# Editing a minibinder against a Leptospira ferredoxin

The target is a ferredoxin of the 2Fe-2S family from Leptospira. The site spans a helix bearing small hydrophobic and basic side chains, a neighbouring strand and a loop rich in charged residues.

Target sequence: MYYKKHVFVCDNVREEGERPSCGRAGSALLIAHMKKRLKELGLKDRIRIQRAGCLDRCELGPVQVSYPEGLWFSIKTEADAEAFIRNYIVSENLDSIADLLLTEEN

Starting binder, 87 residues: NEHYERIAEILAKEGVDDADDLTDFLTSRVMAGMKDGKSNTRAYYEMEKGLEIMEDILVRYYGISKEKAKEIVKEVKKIVEEYLASQ

The two are predicted to dock like this:
């Protein structure tokens, strides 16, 4: 595999008044935060954070999906993004961030 | 297109090591604001919003001074306006 983990982050934007959109909800700043943290941790070449179009869970946004696990997250704040980096990327402590995970019932 | 490449070159020269990603962010946002090609009012709105976010990213996450970030964004804005005027 090219990356140990590959994260696709919705950055789609719609007109105001339409269905919610992750870009309107602030996804661009969260992407930048996570990219900076990966660079600081020396993980830039092993973990990829990548902008994506709409992932069709916009009401739960900002949303992202991570591979190879296929896990979906709602990351709304810089604190959420930091917890995602520490507990999914750096360590495998998913229980500590269970509140960020999206399930089939969302 | 040449406008995209000019924007990416500006960002890369200023130390944005993923310049294509930040360029994609701005250009896709501007494109989302384009409707049928008759009026670019929405595209100009999305340009202004995207540039505000870009400036913030340059300062907060690339460590560029506030003054320098404004200069960069001003240069980028001219290129986007050039593109929109040609549509």
């Amino acid at each position: 595999m090219y990356y140990k983990k590959h994260v696709f982050v919705c950055d789609n934007v719609r007109e105001e008044g339409e269905r919610p959109s992750c870009g309107r909800a602030g996804s661009a700043l969260l992407i930048a935060h996570m990219k900076k943290r990966l660079k600081e941790l020396g993980l830039k070449d092993r973990i990829r954070i990548q902008r994506a179009g709409c992932l069709d869970r916009c009401e739960l946004g900002p949303v992202q999906v991570s591979y190879p696990e296929g896990l979906w997250f709602s990351i709304k704040t810089e604190a959420d993004a930091e917890a995602f980096i520490r507990n999914y990327i750096v360590s495998e402590n998913l229980d500590s961030i269970a509140d960020l995970l999206l399930t089939e019932e969302n | 297109n040449e406008h995209y490449e000019r924007i990416a070159e500006i960002l890369a020269k200023e130390g944005v090591d993923d310049a294509d990603d930040l360029t994609d962010f701005l250009t896709s946002r501007v494109m989302a604001g384009m409707k049928d090609g008759k009026s670019n009012t929405r595209a100009y709105y999305e340009m202004e919003k995207g540039l505000e976010i870009m400036e913030d990213i340059l300062v907060r996450y690339y460590g560029i001074s506030k003054e320098k970030a404004k200069e960069i964004v001003k240069e980028v804005k001219k290129i986007v306006e050039e593109y929109l005027a040609s549509q």

The binder meets the site mainly through its second and third helices. Every edit is to the binder, and each step starts from the best design so far. All structures and binding changes here come from a model's predictions, not from measurement.

## Helix 2 and its surroundings

Step 1 changes phenylalanine 25 to methionine and alanine 32 to isoleucine, and the variant is predicted to be a better binder than the start. Phe25 lies against the target's Ala28 and Arg51, while the slimmer methionine keeps only Arg51. Position 32 just grazes the target's Val13 either way. The binder's Arg29 escapes a like charge, the target's Arg24, and pairs with its Asp11, which may help. Both edits carry forward.

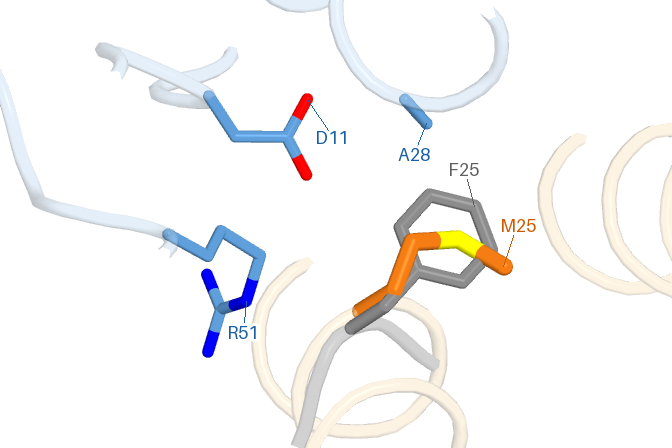
Phenylalanine 25 to methionine near the target's Asp11, Ala28 and Arg51, with the old side chain gray, the new one orange and target residues blue. Dashes in these pictures mark polar contacts in a single prediction; the text goes by what most predictions agree on, which may be fewer bonds.

For step 2, consider methionine 25 to glutamine, glutamate 46 to glycine and arginine 60 to histidine, which together worsen predicted binding sharply. The model can no longer place the binder reliably. The old side chains pack against the target's Arg51 and form salt bridges with its Arg24 and Glu78. Giving up these charges, and putting flexible glycine in a helix, could both be costly. The edits are dropped.

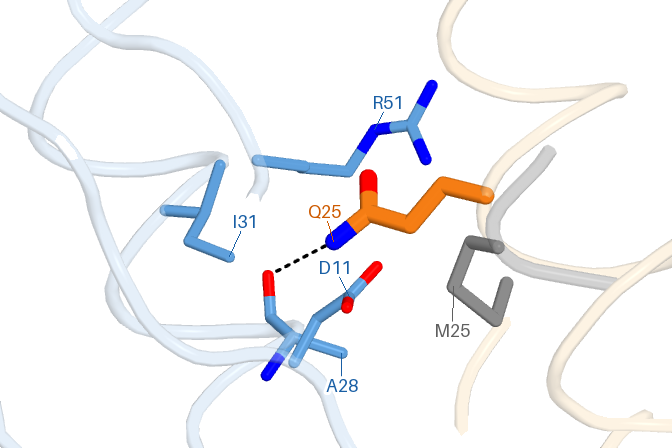
Methionine 25 to glutamine, with the target's Asp11, Ala28, Ile31 and Arg51.

In step 3, given threonine 23 to valine, arginine 29 to tyrosine and aspartate 56 to lysine, predicted binding rises. Tyr29 gives up the salt bridge to the target's Asp11 but packs against its Val13 and Arg24 and hydrogen-bonds to its Gly23 backbone. A neutral ring plausibly suits a patch that is both greasy and positive. Position 23 makes no lasting contact, and Lys56 loosens the packing on the target's Leu29. All three edits stay.

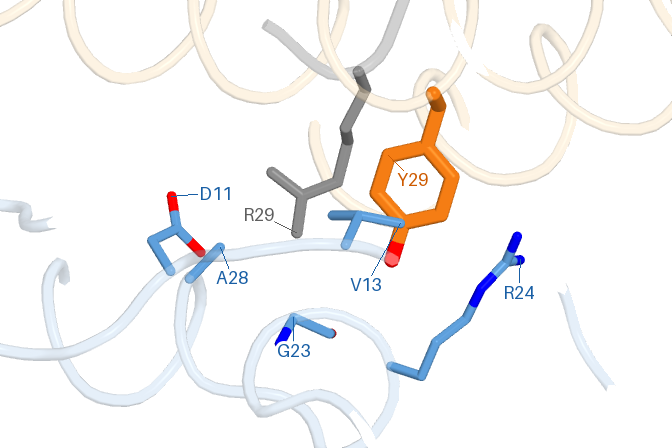
Arginine 29 to tyrosine, with the target's Asp11, Val13, Gly23 and Arg24.

Step 4 tries tyrosine 29 to tryptophan, lysine 35 to proline and glutamate 46 to aspartate, and is predicted to bind less well than the best design so far. Tryptophan covers the same patch without the hydrogen bond to the target's Gly23. The shorter Asp46 seems unable to maintain the salt bridge to the target's Arg24, and Pro35, in a loop, loses a faint touch on its Glu15. None is kept.

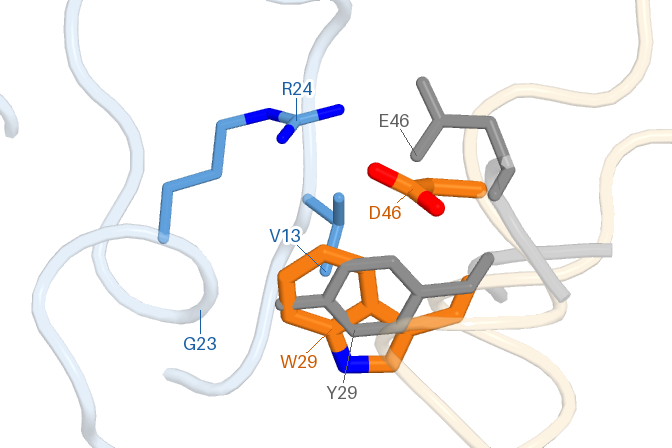
Tyrosine 29 to tryptophan and glutamate 46 to aspartate, with the target's Val13, Gly23 and Arg24.

## The charged edges and the target's loop

For step 5, take aspartate 17 to asparagine, isoleucine 32 to methionine and lysine 49 to threonine, a set expected to weaken binding. Neutral Asn17 cannot keep the salt bridges to the target's Lys39 and Lys44. Ile32 by now rests on the target's Val13, Arg14 and Glu15, and methionine lets go of Val13. Position 49 is marginal in both forms. The set is discarded.

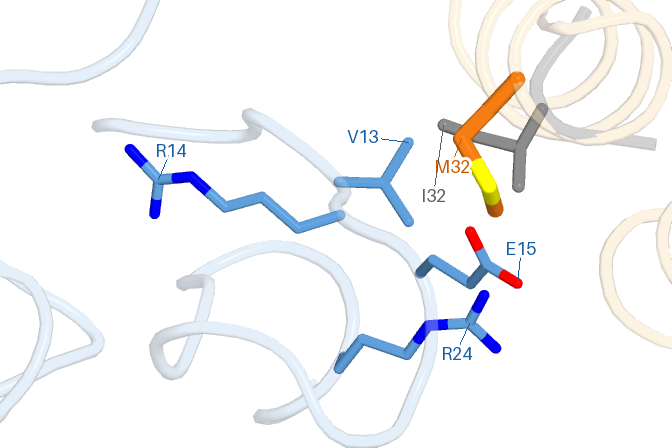
Isoleucine 32 to methionine, with the target's Val13, Arg14, Glu15 and Arg24.

With asparagine 40 to arginine and threonine 41 to glutamate in step 6, modelled binding goes up. Neither helix 3 position holds a steady contact with the target, before or after. The binder's Asp21 gains a salt bridge to the target's Arg51, so the effect may be indirect, but the contacts do not show how it arises. Both edits are retained.

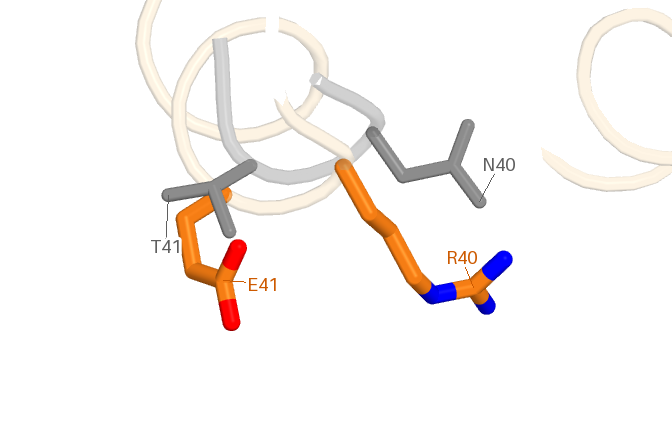
Asparagine 40 to arginine and threonine 41 to glutamate, with no target residue near enough to draw.

Step 7 makes aspartate 21 to glutamine and isoleucine 32 to methionine, giving a poorer predicted binder than the best design so far. Gln21 packs against the target's Gln50 and Arg51 and hydrogen-bonds to the latter's backbone, but forfeits the salt bridges to its Lys35 and Arg51. Met32 keeps the isoleucine's partners, so the lost charge is the likelier cause. Neither edit stays.

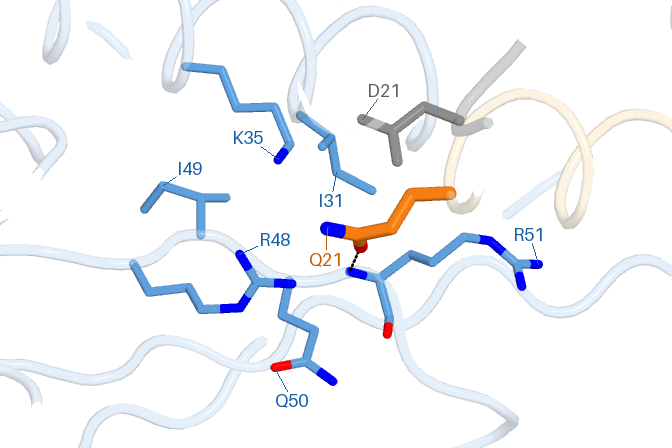
Aspartate 21 to glutamine, with the target's Lys35, Gln50 and Arg51.

In step 8, consider tyrosine 29 to phenylalanine and isoleucine 32 to alanine, which tend to worsen binding in the model. Phenylalanine still packs on the target's Val13 and Arg24 and adds Gly23, though it lacks a hydroxyl. Alanine no longer reaches the target's Glu15, suggesting that this loop needs a larger partner. Both are set aside.

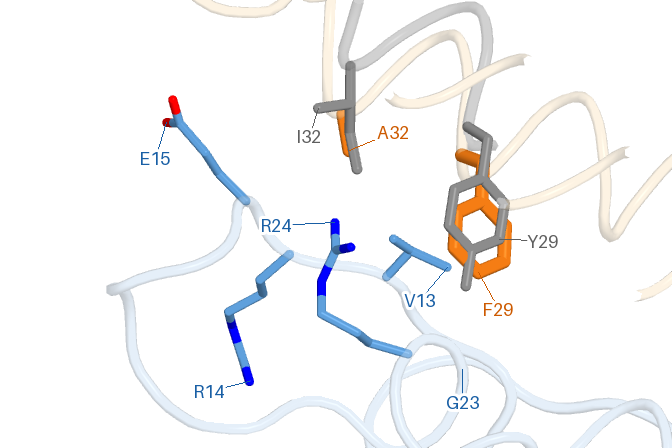
Tyrosine 29 to phenylalanine and isoleucine 32 to alanine, with the target's Val13, Arg14, Glu15 and Arg24.

Given aspartate 17 to glutamate, isoleucine 32 to alanine and lysine 56 to aspartate in step 9, computed binding drops. Glu17 reaches the target's Lys44 as well as Lys39, and Asp56 packs on its Leu29. Ala32, however, only brushes the target's Val13, Arg14 and Glu15. That lost packing may outweigh the gains, and the edits are not adopted.

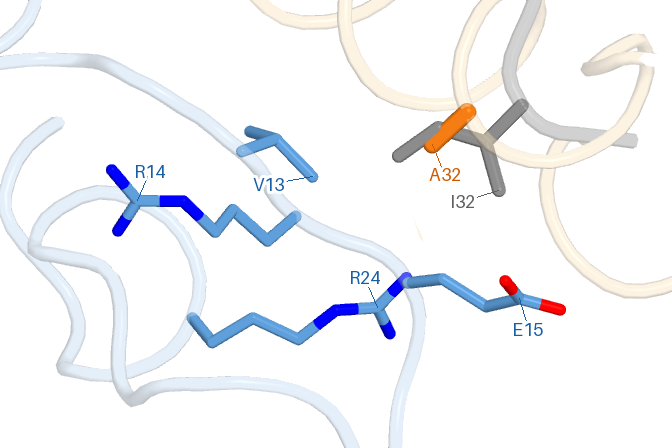
Isoleucine 32 to alanine, with the target's Val13, Arg14, Glu15 and Arg24.

Step 10 combines serine 28 to proline, lysine 38 to arginine and tyrosine 45 to arginine, and is predicted to bind far worse than the best design so far. Arg38 preserves the salt bridge to the target's Glu15, but Arg45 loses the tyrosine's packing and hydrogen bond with its Glu16. Pro28 touches the target's Asp11 as well as Val13, yet proline lacks a backbone NH and may distort helix 2. Nothing carries forward.

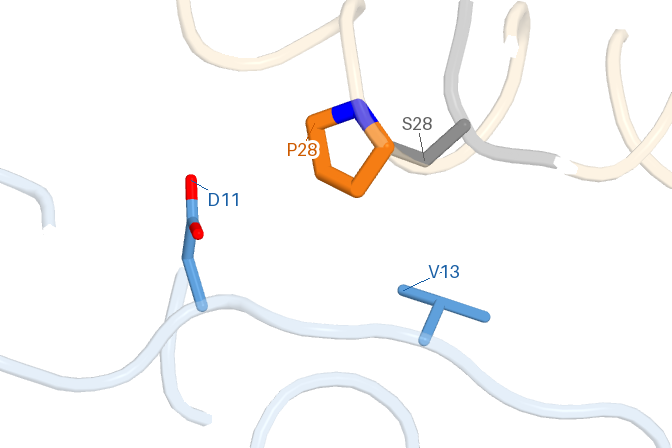
Serine 28 to proline, with the target's Asp11 and Val13.

## Around the target's Arg24 and Arg51

For step 11, take tyrosine 29 to glutamate, lysine 38 to arginine and glutamate 46 to alanine, which greatly weaken predicted binding. The binder shifts its pose. Glu29 merely skims the target's Asn12 and Val13, while positions 38 and 46 lose their salt bridges to its Glu15 and Arg24. An acid at 29 appears a poor substitute for a ring, even near an arginine. The edits are abandoned.

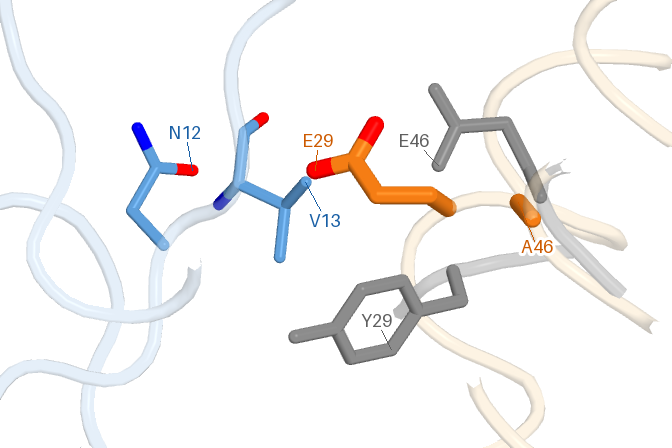
Tyrosine 29 to glutamate and glutamate 46 to alanine near the target's Asn12 and Val13, with the old binder overlaid on the new pose.

With aspartate 21 to leucine, aspartate 24 to glutamate and glutamate 46 to lysine in step 12, expected binding falls steeply. No dependable docking emerges, so the new contacts are unknown. Both aspartates pair with the target's Arg51, and Asp21 also with its Lys35. Leucine cannot do this, and Lys46 would bring a positive charge toward the target's Arg24. All are dropped.

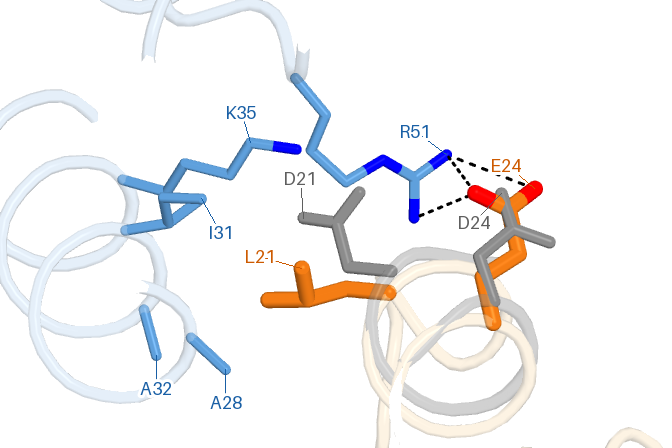
Aspartate 21 to leucine and aspartate 24 to glutamate, with the target's Ile31, Lys35 and Arg51.

Step 13 brings aspartate 24 to leucine, arginine 42 to asparagine and tyrosine 61 to phenylalanine, making a weaker predicted binder than the best design so far. Phe61 keeps the tyrosine's packing along the target's helix. Leu24 still touches the target's Arg51 but without a salt bridge, and Asn42 loses the one to its Glu16. The missing charge pairs probably matter most. The variant is not kept.

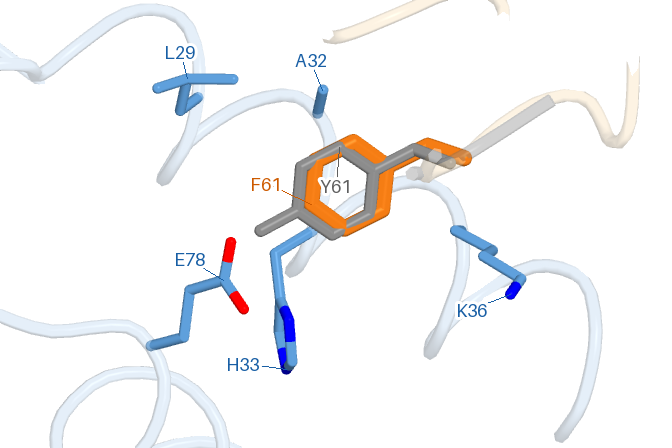
Tyrosine 61 to phenylalanine, with the target's Leu29, Ala32, His33 and Lys36.

In step 14, consider aspartate 17 to glutamate and glutamate 46 to leucine, which the model expects to worsen binding. Glu17 again adds the target's Lys44 to Lys39. Leu46 trades the salt bridge with the target's Arg24 for glancing contact, and the binder's Tyr45 stops packing on the target's Glu16. The acid at 46 seems worthwhile despite lying near that glutamate. Neither edit survives.

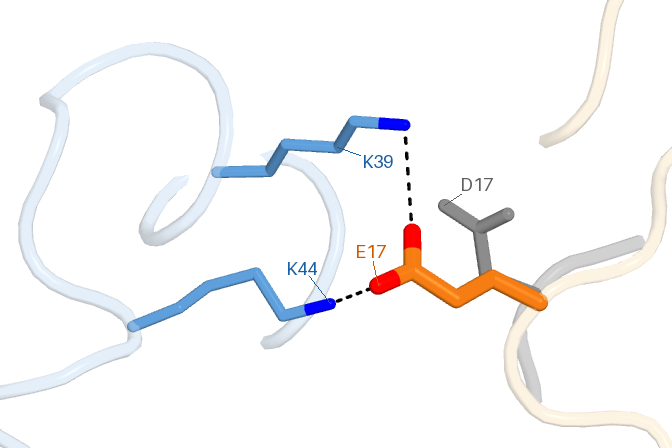
Aspartate 17 to glutamate, with the target's Lys39 and Lys44.

## The aromatic contacts

Given tyrosine 29 to tryptophan and tyrosine 45 to asparagine in step 15, predicted binding declines. Tryptophan retains the target's Val13 and Arg24 and adds Gly23, but the small Asn45 loses hold of its Glu16. The binder's Asp21 and Asp24 also lose their salt bridges to the target's Arg51, hinting that changes here spread across the interface. Both tyrosines remain.

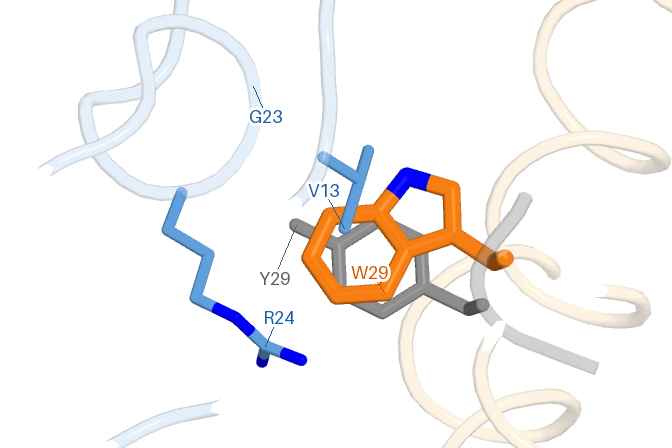
Tyrosine 29 to tryptophan, with the target's Val13, Gly23 and Arg24.

Step 16 tests tyrosine 29 to valine, isoleucine 32 to methionine and lysine 35 to glutamate, and is predicted to bind much worse than the best design so far. In a shifted pose, Val29 keeps the target's Val13 but misses its Arg24. Positions 32 and 35 both leave the target's Glu15, which the new acid might repel. The edits are discarded.

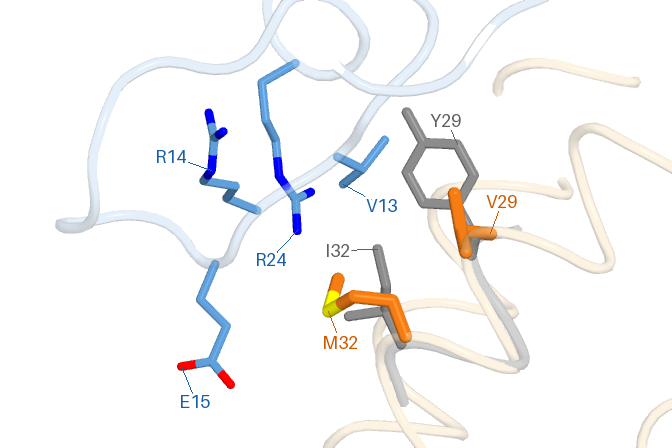
Isoleucine 32 to methionine and tyrosine 29 to valine near the target's Val13, Arg14, Glu15 and Arg24, with the old binder overlaid on the new pose.

For step 17, take tyrosine 29 to phenylalanine and lysine 56 to aspartate, which lower modelled binding. Phe29 keeps the same partners, Asp56 packs on the target's Leu29, and the binder's Arg60 regains its salt bridge to the target's Glu78. These contacts do not explain the decline. Neither edit is adopted.

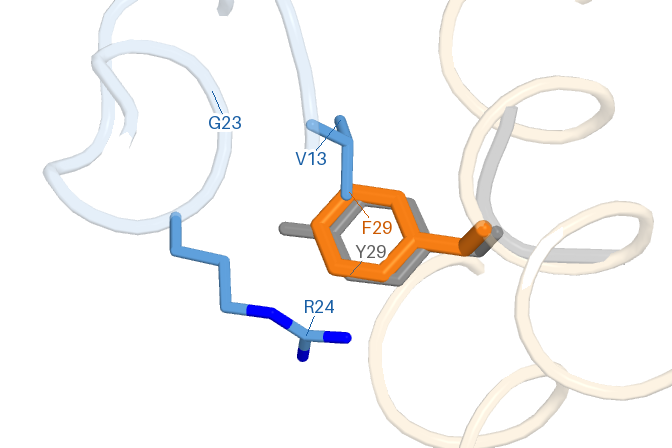
Tyrosine 29 to phenylalanine, with the target's Val13, Gly23 and Arg24.

With arginine 42 to histidine, isoleucine 57 to leucine and tyrosine 61 to glutamine in step 18, predicted binding plunges. His42 loses the salt bridge to the target's Glu16. Leu57 keeps the target's Leu29 but leaves Ala28 and Ala32, while Gln61 holds only Ala32, releasing Leu29, His33 and Lys36. This helical face seems to need close, broad packing. The edits are dropped.

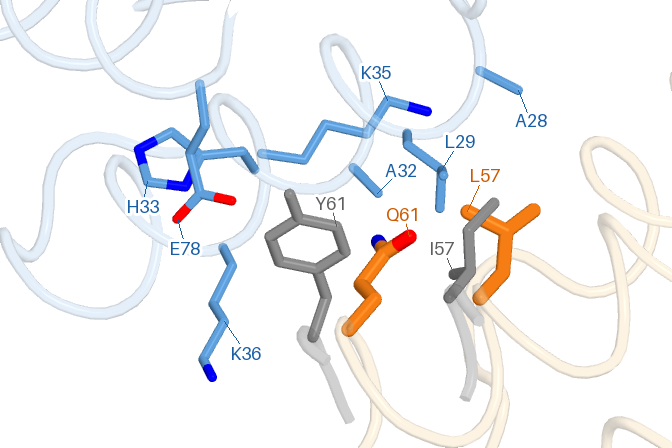
Tyrosine 61 to glutamine and isoleucine 57 to leucine, with the target's Ala28, Leu29, Ala32, His33 and Lys36.

## The whole interface

The best design overall is that of step 6, which also carries the edits of steps 1 and 3. It is predicted to bind far better than the start, with a confidently modelled interface.

Final sequence: NEHYERIAEILAKEGVDDADDLVDMLTSYVMIGMKDGKSRERAYYEMEKGLEIMEKILVRYYGISKEKAKEIVKEVKKIVEEYLASQ

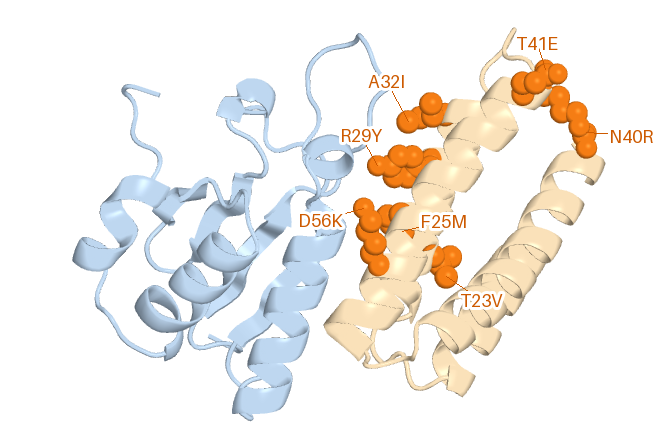
The final complex, with the target pale blue, the binder pale orange and side chains that differ from the start as orange spheres.

Because edits came in groups, preferences at single positions are inferences. The predictions favor acids at binder positions 17, 18, 21 and 24, facing the target's Lys35, Lys39, Lys44 and Arg51, and glutamate at 46 for its Arg24. Along the target's loop, they favor tyrosine at 29 against Val13 and nearby Arg24, isoleucine at 32 across Val13 to Glu15, and the binder's Lys38, Arg42 and Tyr45 for Glu15 and Glu16. The binder's Met25, Ile57 and an aromatic ring at 61 cover the target's helix between Ala28 and Lys36.

The predictions disfavor neutralizing or reversing those acids, shrinking the packing side chains and putting proline or glycine into the binder's helices. Nor do they reliably reward extra salt bridges: the one from the binder's Arg60 to the target's Glu78 returns in several variants predicted to bind less well.